# Mutating a nanobody against a Tateyamaria 2OG-Fe(II) oxygenase

The target, a 2OG-Fe(II) oxygenase from Tateyamaria: MDHIIDLDRYPLHMPHSADWEALVAQCKAGLARDGLFNLPGFMQPTALADVLEHVHPRMETESFHHRRAHNIYFKDAVEGLAPDDPALKKVETANHTLCHDQMRGTALDHLYLWPEFATFLAAVMDKPQLFTMDDALAGLNVLEYRPGEALNWHFDRSIFTTTLLLQEASAGGHFEYVKDLRSEDDPNHAGIADLLEGRIAPTTLIQSAGTLNVFLGLNTAHRVSTVGPGTSRIVAVLSHYDSPGRAFTAEEQMGFFGRVA

The starting nanobody: QVQLVESGGGLVQSGDSLRLSCTASGRPFSEFEMGWYRQAPGKRRELVADITFRGKANYADSVKGRFTISRDNTKDTVYLQMNSLKPEDTAVYYCNAITDIFSFEYWGKGTQVTVSS

Computed backbone of the complex, before any changes:
Amino acid sequence: MDHIIDLDRYPLHMPHSADWEALVAQCKAGLARDGLFNLPGFMQPTALADVLEHVHPRMETESFHHRRAHNIYFKDAVEGLAPDDPALKKVETANHTLCHDQMRGTALDHLYLWPEFATFLAAVMDKPQLFTMDDALAGLNVLEYRPGEALNWHFDRSIFTTTLLLQEASAGGHFEYVKDLRSEDDPNHAGIADLLEGRIAPTTLIQSAGTLNVFLGLNTAHRVSTVGPGTSRIVAVLSHYDSPGRAFTAEEQMGFFGRVA
Amino acid sequence: QVQLVESGGGLVQSGDSLRLSCTASGRPFSEFEMGWYRQAPGKRRELVADITFRGKANYADSVKGRFTISRDNTKDTVYLQMNSLKPEDTAVYYCNAITDIFSFEYWGKGTQVTVSS
Repeated sequence: MDHIIDLDRYPLHMPHSADWEALVAQCKAGLARDGLFNLPGFMQPTALADVLEHVHPRMETESFHHRRAHNIYFKDAVEGLAPDDPALKKVETANHTLCHDQMRGTALDHLYLWPEFATFLAAVMDKPQLFTMDDALAGLNVLEYRPGEALNWHFDRSIFTTTLLLQEASAGGHFEYVKDLRSEDDPNHAGIADLLEGRIAPTTLIQSAGTLNVFLGLNTAHRVSTVGPGTSRIVAVLSHYDSPGRAFTAEEQMGFFGRVA
Repeated sequence: QVQLVESGGGLVQSGDSLRLSCTASGRPFSEFEMGWYRQAPGKRRELVADITFRGKANYADSVKGRFTISRDNTKDTVYLQMNSLKPEDTAVYYCNAITDIFSFEYWGKGTQVTVSS
């Protein structure tokens, strides 16, 4: 794993060591303060280059062009909003996706299946254990956002999301967010309208390739801004859950990935 | 395959009560956010109530105080208790489920509720 991950900076291989405990505490502080944490240079440059050599030709011939029109709520109707509220207007999210079965044997696959990675995430998230998905297509997914494509404003329905940036866009294509824009007791429709209408500015996260990002997407509004001309954005999503056996149905695989496996 | 099966619709008089049920199968029920929508003839489908994974309920203004949504995770079932029914509540009522990952959405076939004056 030392040829894939910078273990000198990020000693995930040494659970409960002094350095490991310090890293966990730092990551927890970042989650509390910012709603996310970033580990720059997490993936070794040579491993990252090998992953991109695998990904680039497959994006041209084997990826699924994912398109979905949605609003920030992923709902047609929301309590307290009129049916024609501007926040309910659907906007397209689009990317090109490679699935886990297309990433087998890569440094990303080794990282995703590495037990110490799940142990580290569990410690940071105050969970006794975390599990990878039990699905041939989901769990580890690589998403390319090409010029003109974006991931539009939304909240997740899961507590946290883990990403690894593989390739920076030349223009645009940045992770943008507003921490705690809503809560369980306060949907904050006015604050969401302010964001969508440009009356408040989100935080823009500038990341270098090889950066691990973990963020609390349930109550953090977030997006990937439209990718401008030039190089595309490529990001890996690594999905972990607090129970084993999470999988998609055949209908869900077809809907999200355009095929069943 | 995920399936949502509604029951409990019917014809009732103004002021009566009905209880709708929706049983979900095909995935662990705890992975769903559940909801009830309704569609009257010539109208858009509208939210009636929804309930989160953790049991937080939300209601349309038109039904607040009259309707109650609840879930029983041991029976894989969501309920809509509809009290003080009005002719304006006449619609086909649809069960809705949204998964906790990628927000994949499922719909039931609907159950008719008719409230006569």

The site was mostly loops, with charged residues (K75, E79, R157, E184, R246) alongside an aromatic patch (Y241, F248 and the helical F256). The nanobody met the charges largely with CDR1 and CDR2, and laid CDR3 across the aromatics.

All structures and binding effects here are model predictions, and experiments might disagree. Numbering is sequential along each chain rather than by an antibody scheme. Mutations were always in the nanobody, and each mutant was compared with the reference, the best design up to that point.

## 1. Positions 58 and 106

Introducing N to S at position 58 and Y to A at position 106 was predicted to lower binding. N58 in CDR2 had rested against the target's E79, while Y106 in CDR3 had hydrogen-bonded to its E252. With both shortened, the nanobody could not be placed reliably, and either loss could have been responsible.

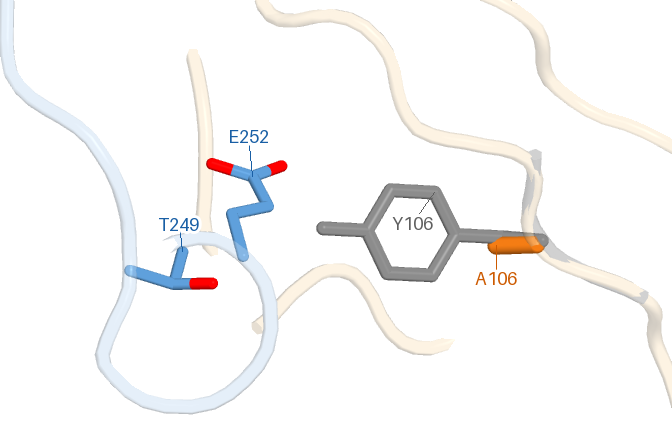
Y to A at position 106 near the target's T249 and E252, with the mutant laid onto the earlier pose (old side chain gray, new orange, target blue). In every panel, a dashed line is a polar contact in that particular model; the text follows the consensus of the predictions, so the two can differ.

## 2. Position 50

When D to A at position 50 was introduced, what we saw was looser predicted binding. D50 in CDR2 had formed a salt bridge with the target's K75. The mutant had no dependable pose, but alanine cannot pair with lysine, so the missing charge was the likely cause.

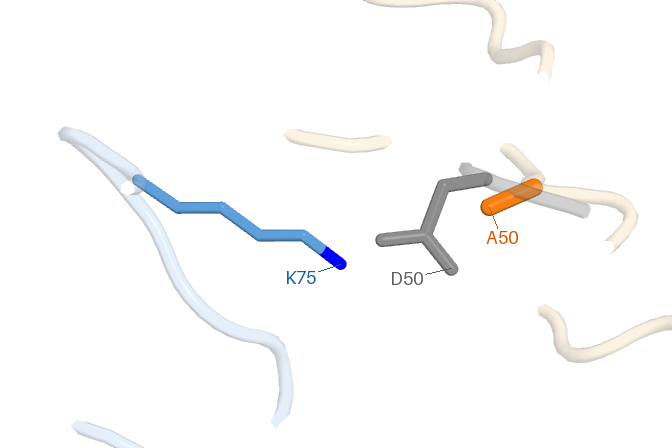
D to A at position 50, with the target's K75.

## 3. Position 102

What F to P at position 102 did to predicted binding was leave it much as it was. This CDR3 residue kept its contact with the target's F248, traded F256 for E252, and switched its backbone hydrogen bond from R68 to R157. A few neighboring contacts lapsed, including the hydrogen bond from the nanobody's S103 to R157. An aromatic ring seemed dispensable here, but the starting design remained the reference.

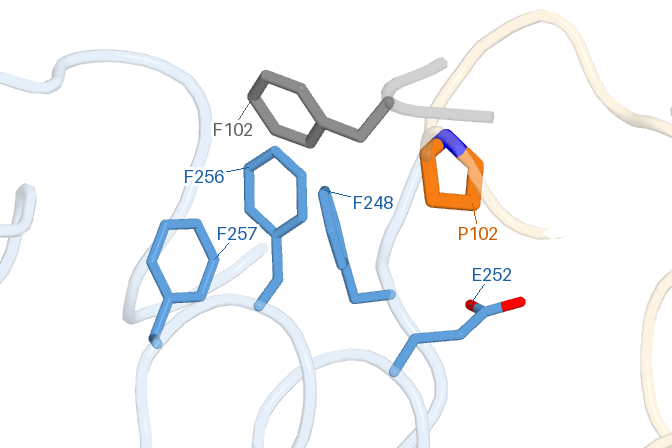
F to P at position 102, with the target's F248, E252, F256 and F257.

## 4. Positions 56 and 58

K to Y at position 56, together with N to F at position 58, seemed to hurt predicted binding. In CDR2, K56 had hydrogen-bonded to the backbone of the target's E184, and N58 had touched its E79. No trustworthy pose emerged. Aromatic rings may suit these acidic loops poorly, though the two mutations were not separated.

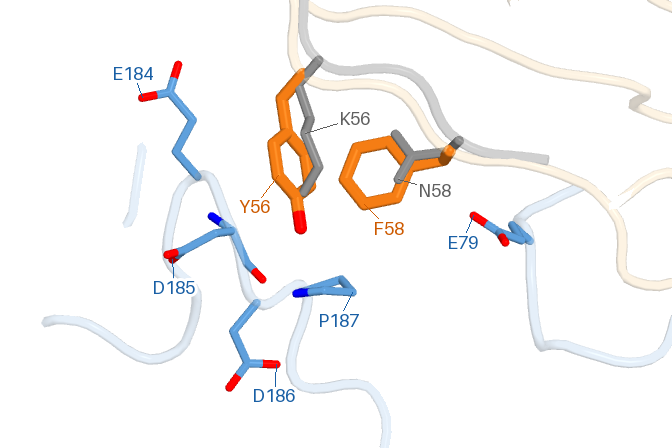
K to Y at position 56 and N to F at position 58, with the target's E79 and E184 through P187.

## 5. Positions 50 and 53

Introducing D to E at position 50 and F to W at position 53 lowered predicted binding. D50 had paired with the target's K75, and F53, also in CDR2, had lain against its R157. Both mutations preserved the chemistry while adding size, so crowding was plausible, but the pose was too uncertain to confirm it or to implicate either one.

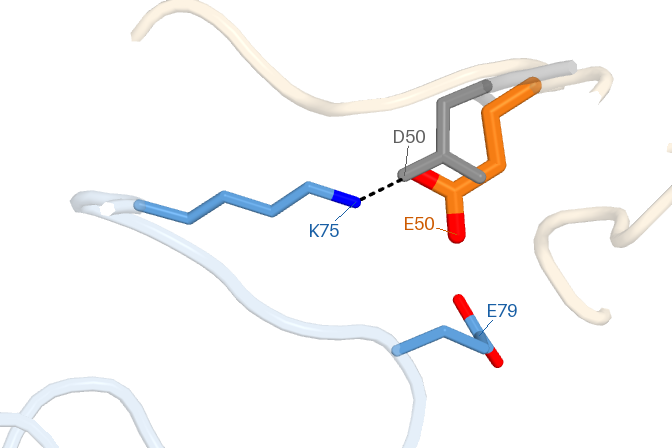
D to E at position 50, with the target's K75 and E79.

## 6. Position 27

With R to W at position 27, what we saw was looser computed binding. R27 in CDR1 had made a salt bridge with the target's E252 and a hydrogen bond to its A247 backbone, despite sitting near the like-charged R246. The mutant could not be placed with confidence. Arginine's polar contacts probably outweighed that repulsion.

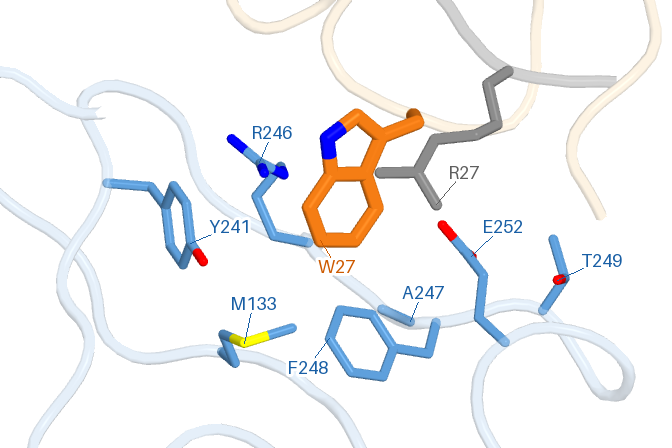
R to W at position 27, with the target's M133, Y241, R246 through T249, and E252.

## 7. Positions 100 and 102

What D to E at position 100 and F to M at position 102 did to predicted binding was strengthen it greatly. In CDR3, E100 kept the salt bridge to the target's R246, now lay along R157 and S158, and replaced a backbone-to-backbone hydrogen bond with a different hydrogen bond to S158. M102 preserved phenylalanine's contacts with the target's R68, F248 and F256, and the nanobody's R27 was no longer close to R246.

Glutamate's reach or methionine's flexibility may have improved the fit, but neither was tested alone. This mutant became the reference.

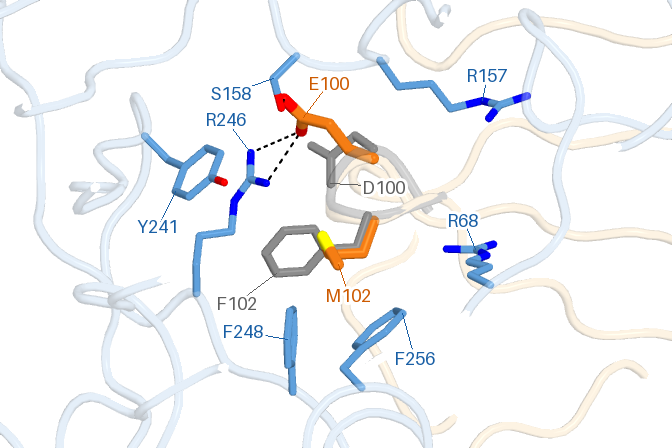
D to E at position 100 and F to M at position 102, with target residues including R157, S158, R246, F248 and F256.

## 8. Position 104

F to N at position 104 appeared to hurt predicted binding badly. F104 in CDR3 had covered E251, E252 and F256 on the target's helix, whereas asparagine reached only F256. The nanobody's Y106 also lost a hydrogen bond to the target's T249, although S103 gained contact with R157. A small polar group evidently could not replace the broad nonpolar ring.

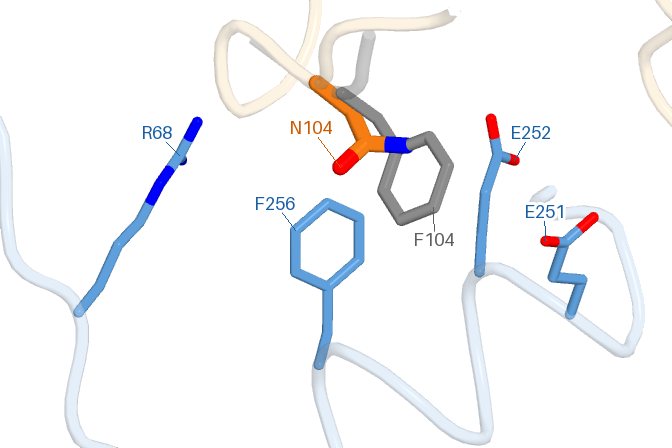
F to N at position 104, with the target's R68, E251, E252 and F256.

## 9. Position 59

Introducing Y to N at position 59 raised predicted binding. In the reference this CDR2 residue only grazed the target's E79, and asparagine did the same. The one new feature, the nanobody's D61 approaching the like-charged E79, should if anything have been unfavorable, so the contacts did not explain the gain. The mutation was carried forward.

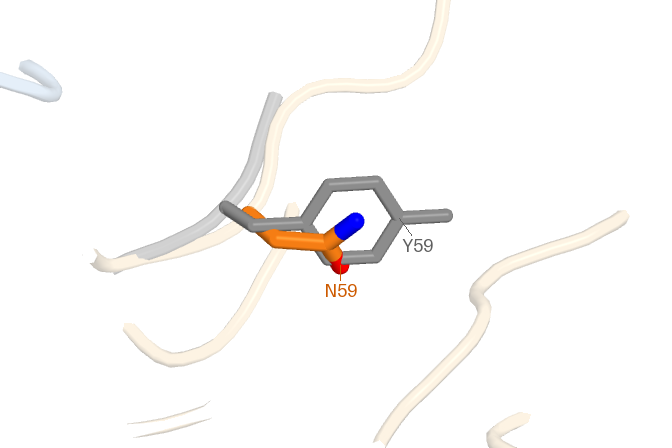
Y to N at position 59, with no target residue close enough to draw.

## 10. Position 105

On introducing E to K at position 105, we saw essentially steady predicted binding. E105 in CDR3 had sat near the target's D76, acid against acid. Lysine turned that into a salt bridge but came close to the target's K90, perhaps exchanging one repulsion for another. The reference kept E105.

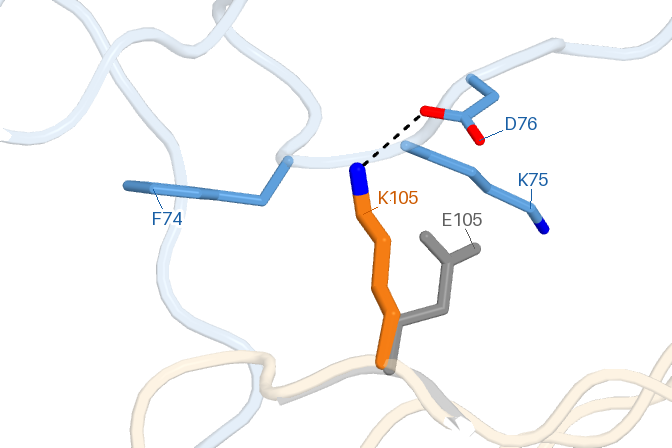
E to K at position 105, with the target's F74, K75 and D76.

## 11. Position 33

What E to S at position 33 did to predicted binding was weaken it sharply. E33 in CDR1 had bridged the target's K75 and R157, and the mutant found no convincing pose. Serine, short and neutral, presumably left both basic groups without an important partner.

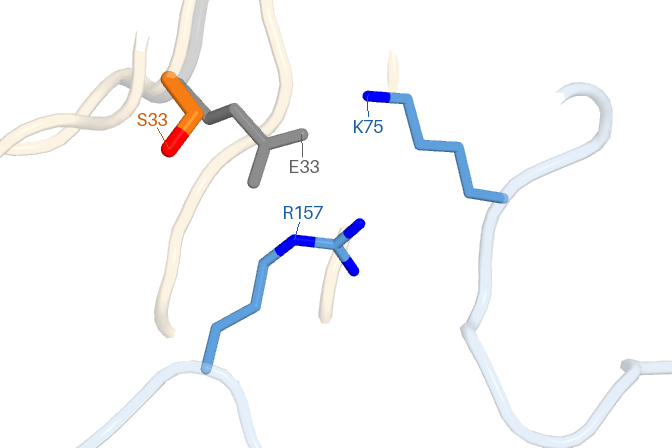
E to S at position 33 near the target's K75 and R157, with the mutant laid onto the earlier pose.

## 12. Positions 31 and 102

E to Y at position 31, with M to W at position 102, seemed to matter little for predicted binding. In CDR1, Y31 stayed against the target's R246, with a hydrogen bond replacing the salt bridge. W102 kept methionine's contacts and added the target's N141 and F257. However, the nanobody's E100 lost touch with R157, and its I101 with M133. Gains and losses may have cancelled, and neither mutation was kept.

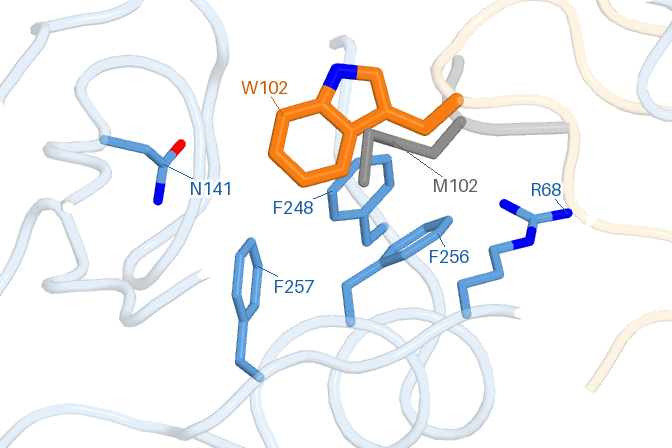
M to W at position 102, with the target's R68, N141, F248, F256 and F257.

## 13. Position 106

Introducing Y to F at position 106 was predicted to lower binding. Y106 had hydrogen-bonded to the target's T249 and E252. Phenylalanine lay against E251 and E252 but made neither bond, and the nanobody's R27 lost its hold on the A247 backbone. This pointed to the hydroxyl as valuable, consistent with the first mutant, which also lacked it.

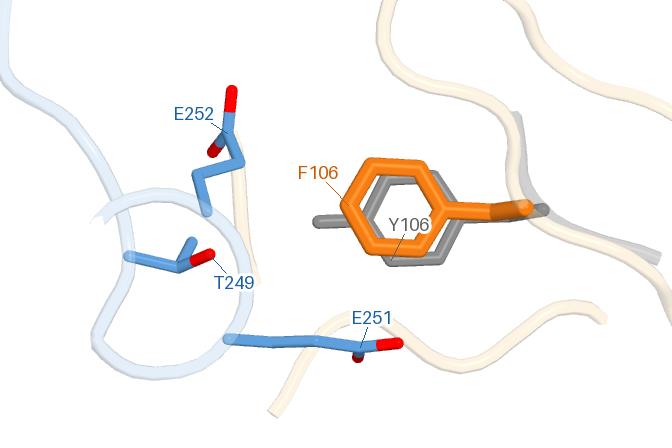
Y to F at position 106, with the target's T249, E251 and E252.

## 14. Position 53

With F to I at position 53, we saw tighter predicted binding. Isoleucine only brushed the target's R157, where phenylalanine had pressed against it. Meanwhile the nanobody's R54 gained a hydrogen bond to the R157 backbone, and its K56 a salt bridge to the target's D185. The smaller side chain may have let CDR2 settle more favorably, which would also fit the poorer result of the double mutant carrying tryptophan here. The mutation was kept.

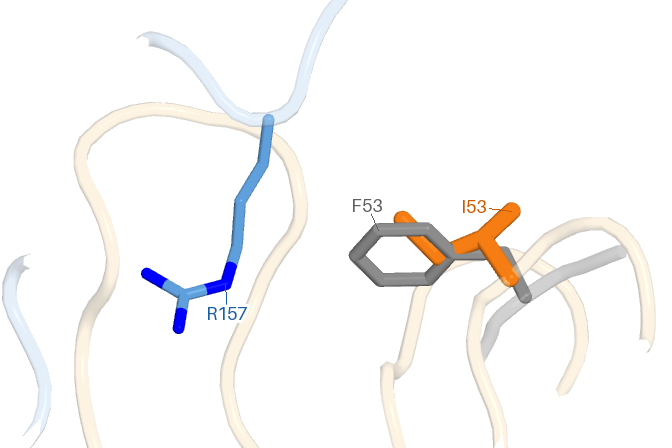
F to I at position 53, with the target's R157.

## What the predictions favored

The best design combined F to I at position 53, Y to N at position 59, D to E at position 100 and F to M at position 102. Its modelled interface was confident, and its predicted binding far better than the start's.

The final sequence: QVQLVESGGGLVQSGDSLRLSCTASGRPFSEFEMGWYRQAPGKRRELVADITIRGKANNADSVKGRFTISRDNTKDTVYLQMNSLKPEDTAVYYCNAITEIMSFEYWGKGTQVTVSS

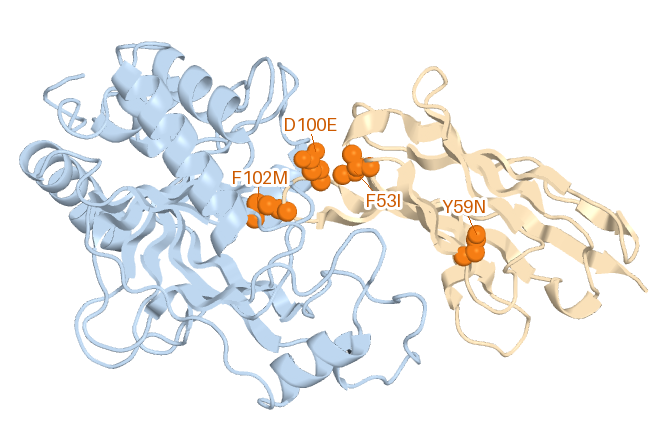
The final complex, with the target pale blue, the nanobody pale orange and the side chains that differ from the start as orange spheres.

The predictions favored acids facing the target's basic residues: E33 for K75 and R157, D50 for K75, and E100 for R246, though the gain with E100 came jointly with M102. Around the target's helix, they favored arginine at nanobody position 27, a broad nonpolar ring at 104 and tyrosine, with its hydroxyl, at 106. Position 102 accepted varied nonpolar side chains against the target's F248. In CDR2, the smaller I53 and N59 were preferred, with K56 retained beside the target's acidic loop.

The changes to avoid were neutralizing positions 27, 33 or 50, trimming 104 or 106 and, less certainly because those mutations came in pairs, adding bulk to CDR2.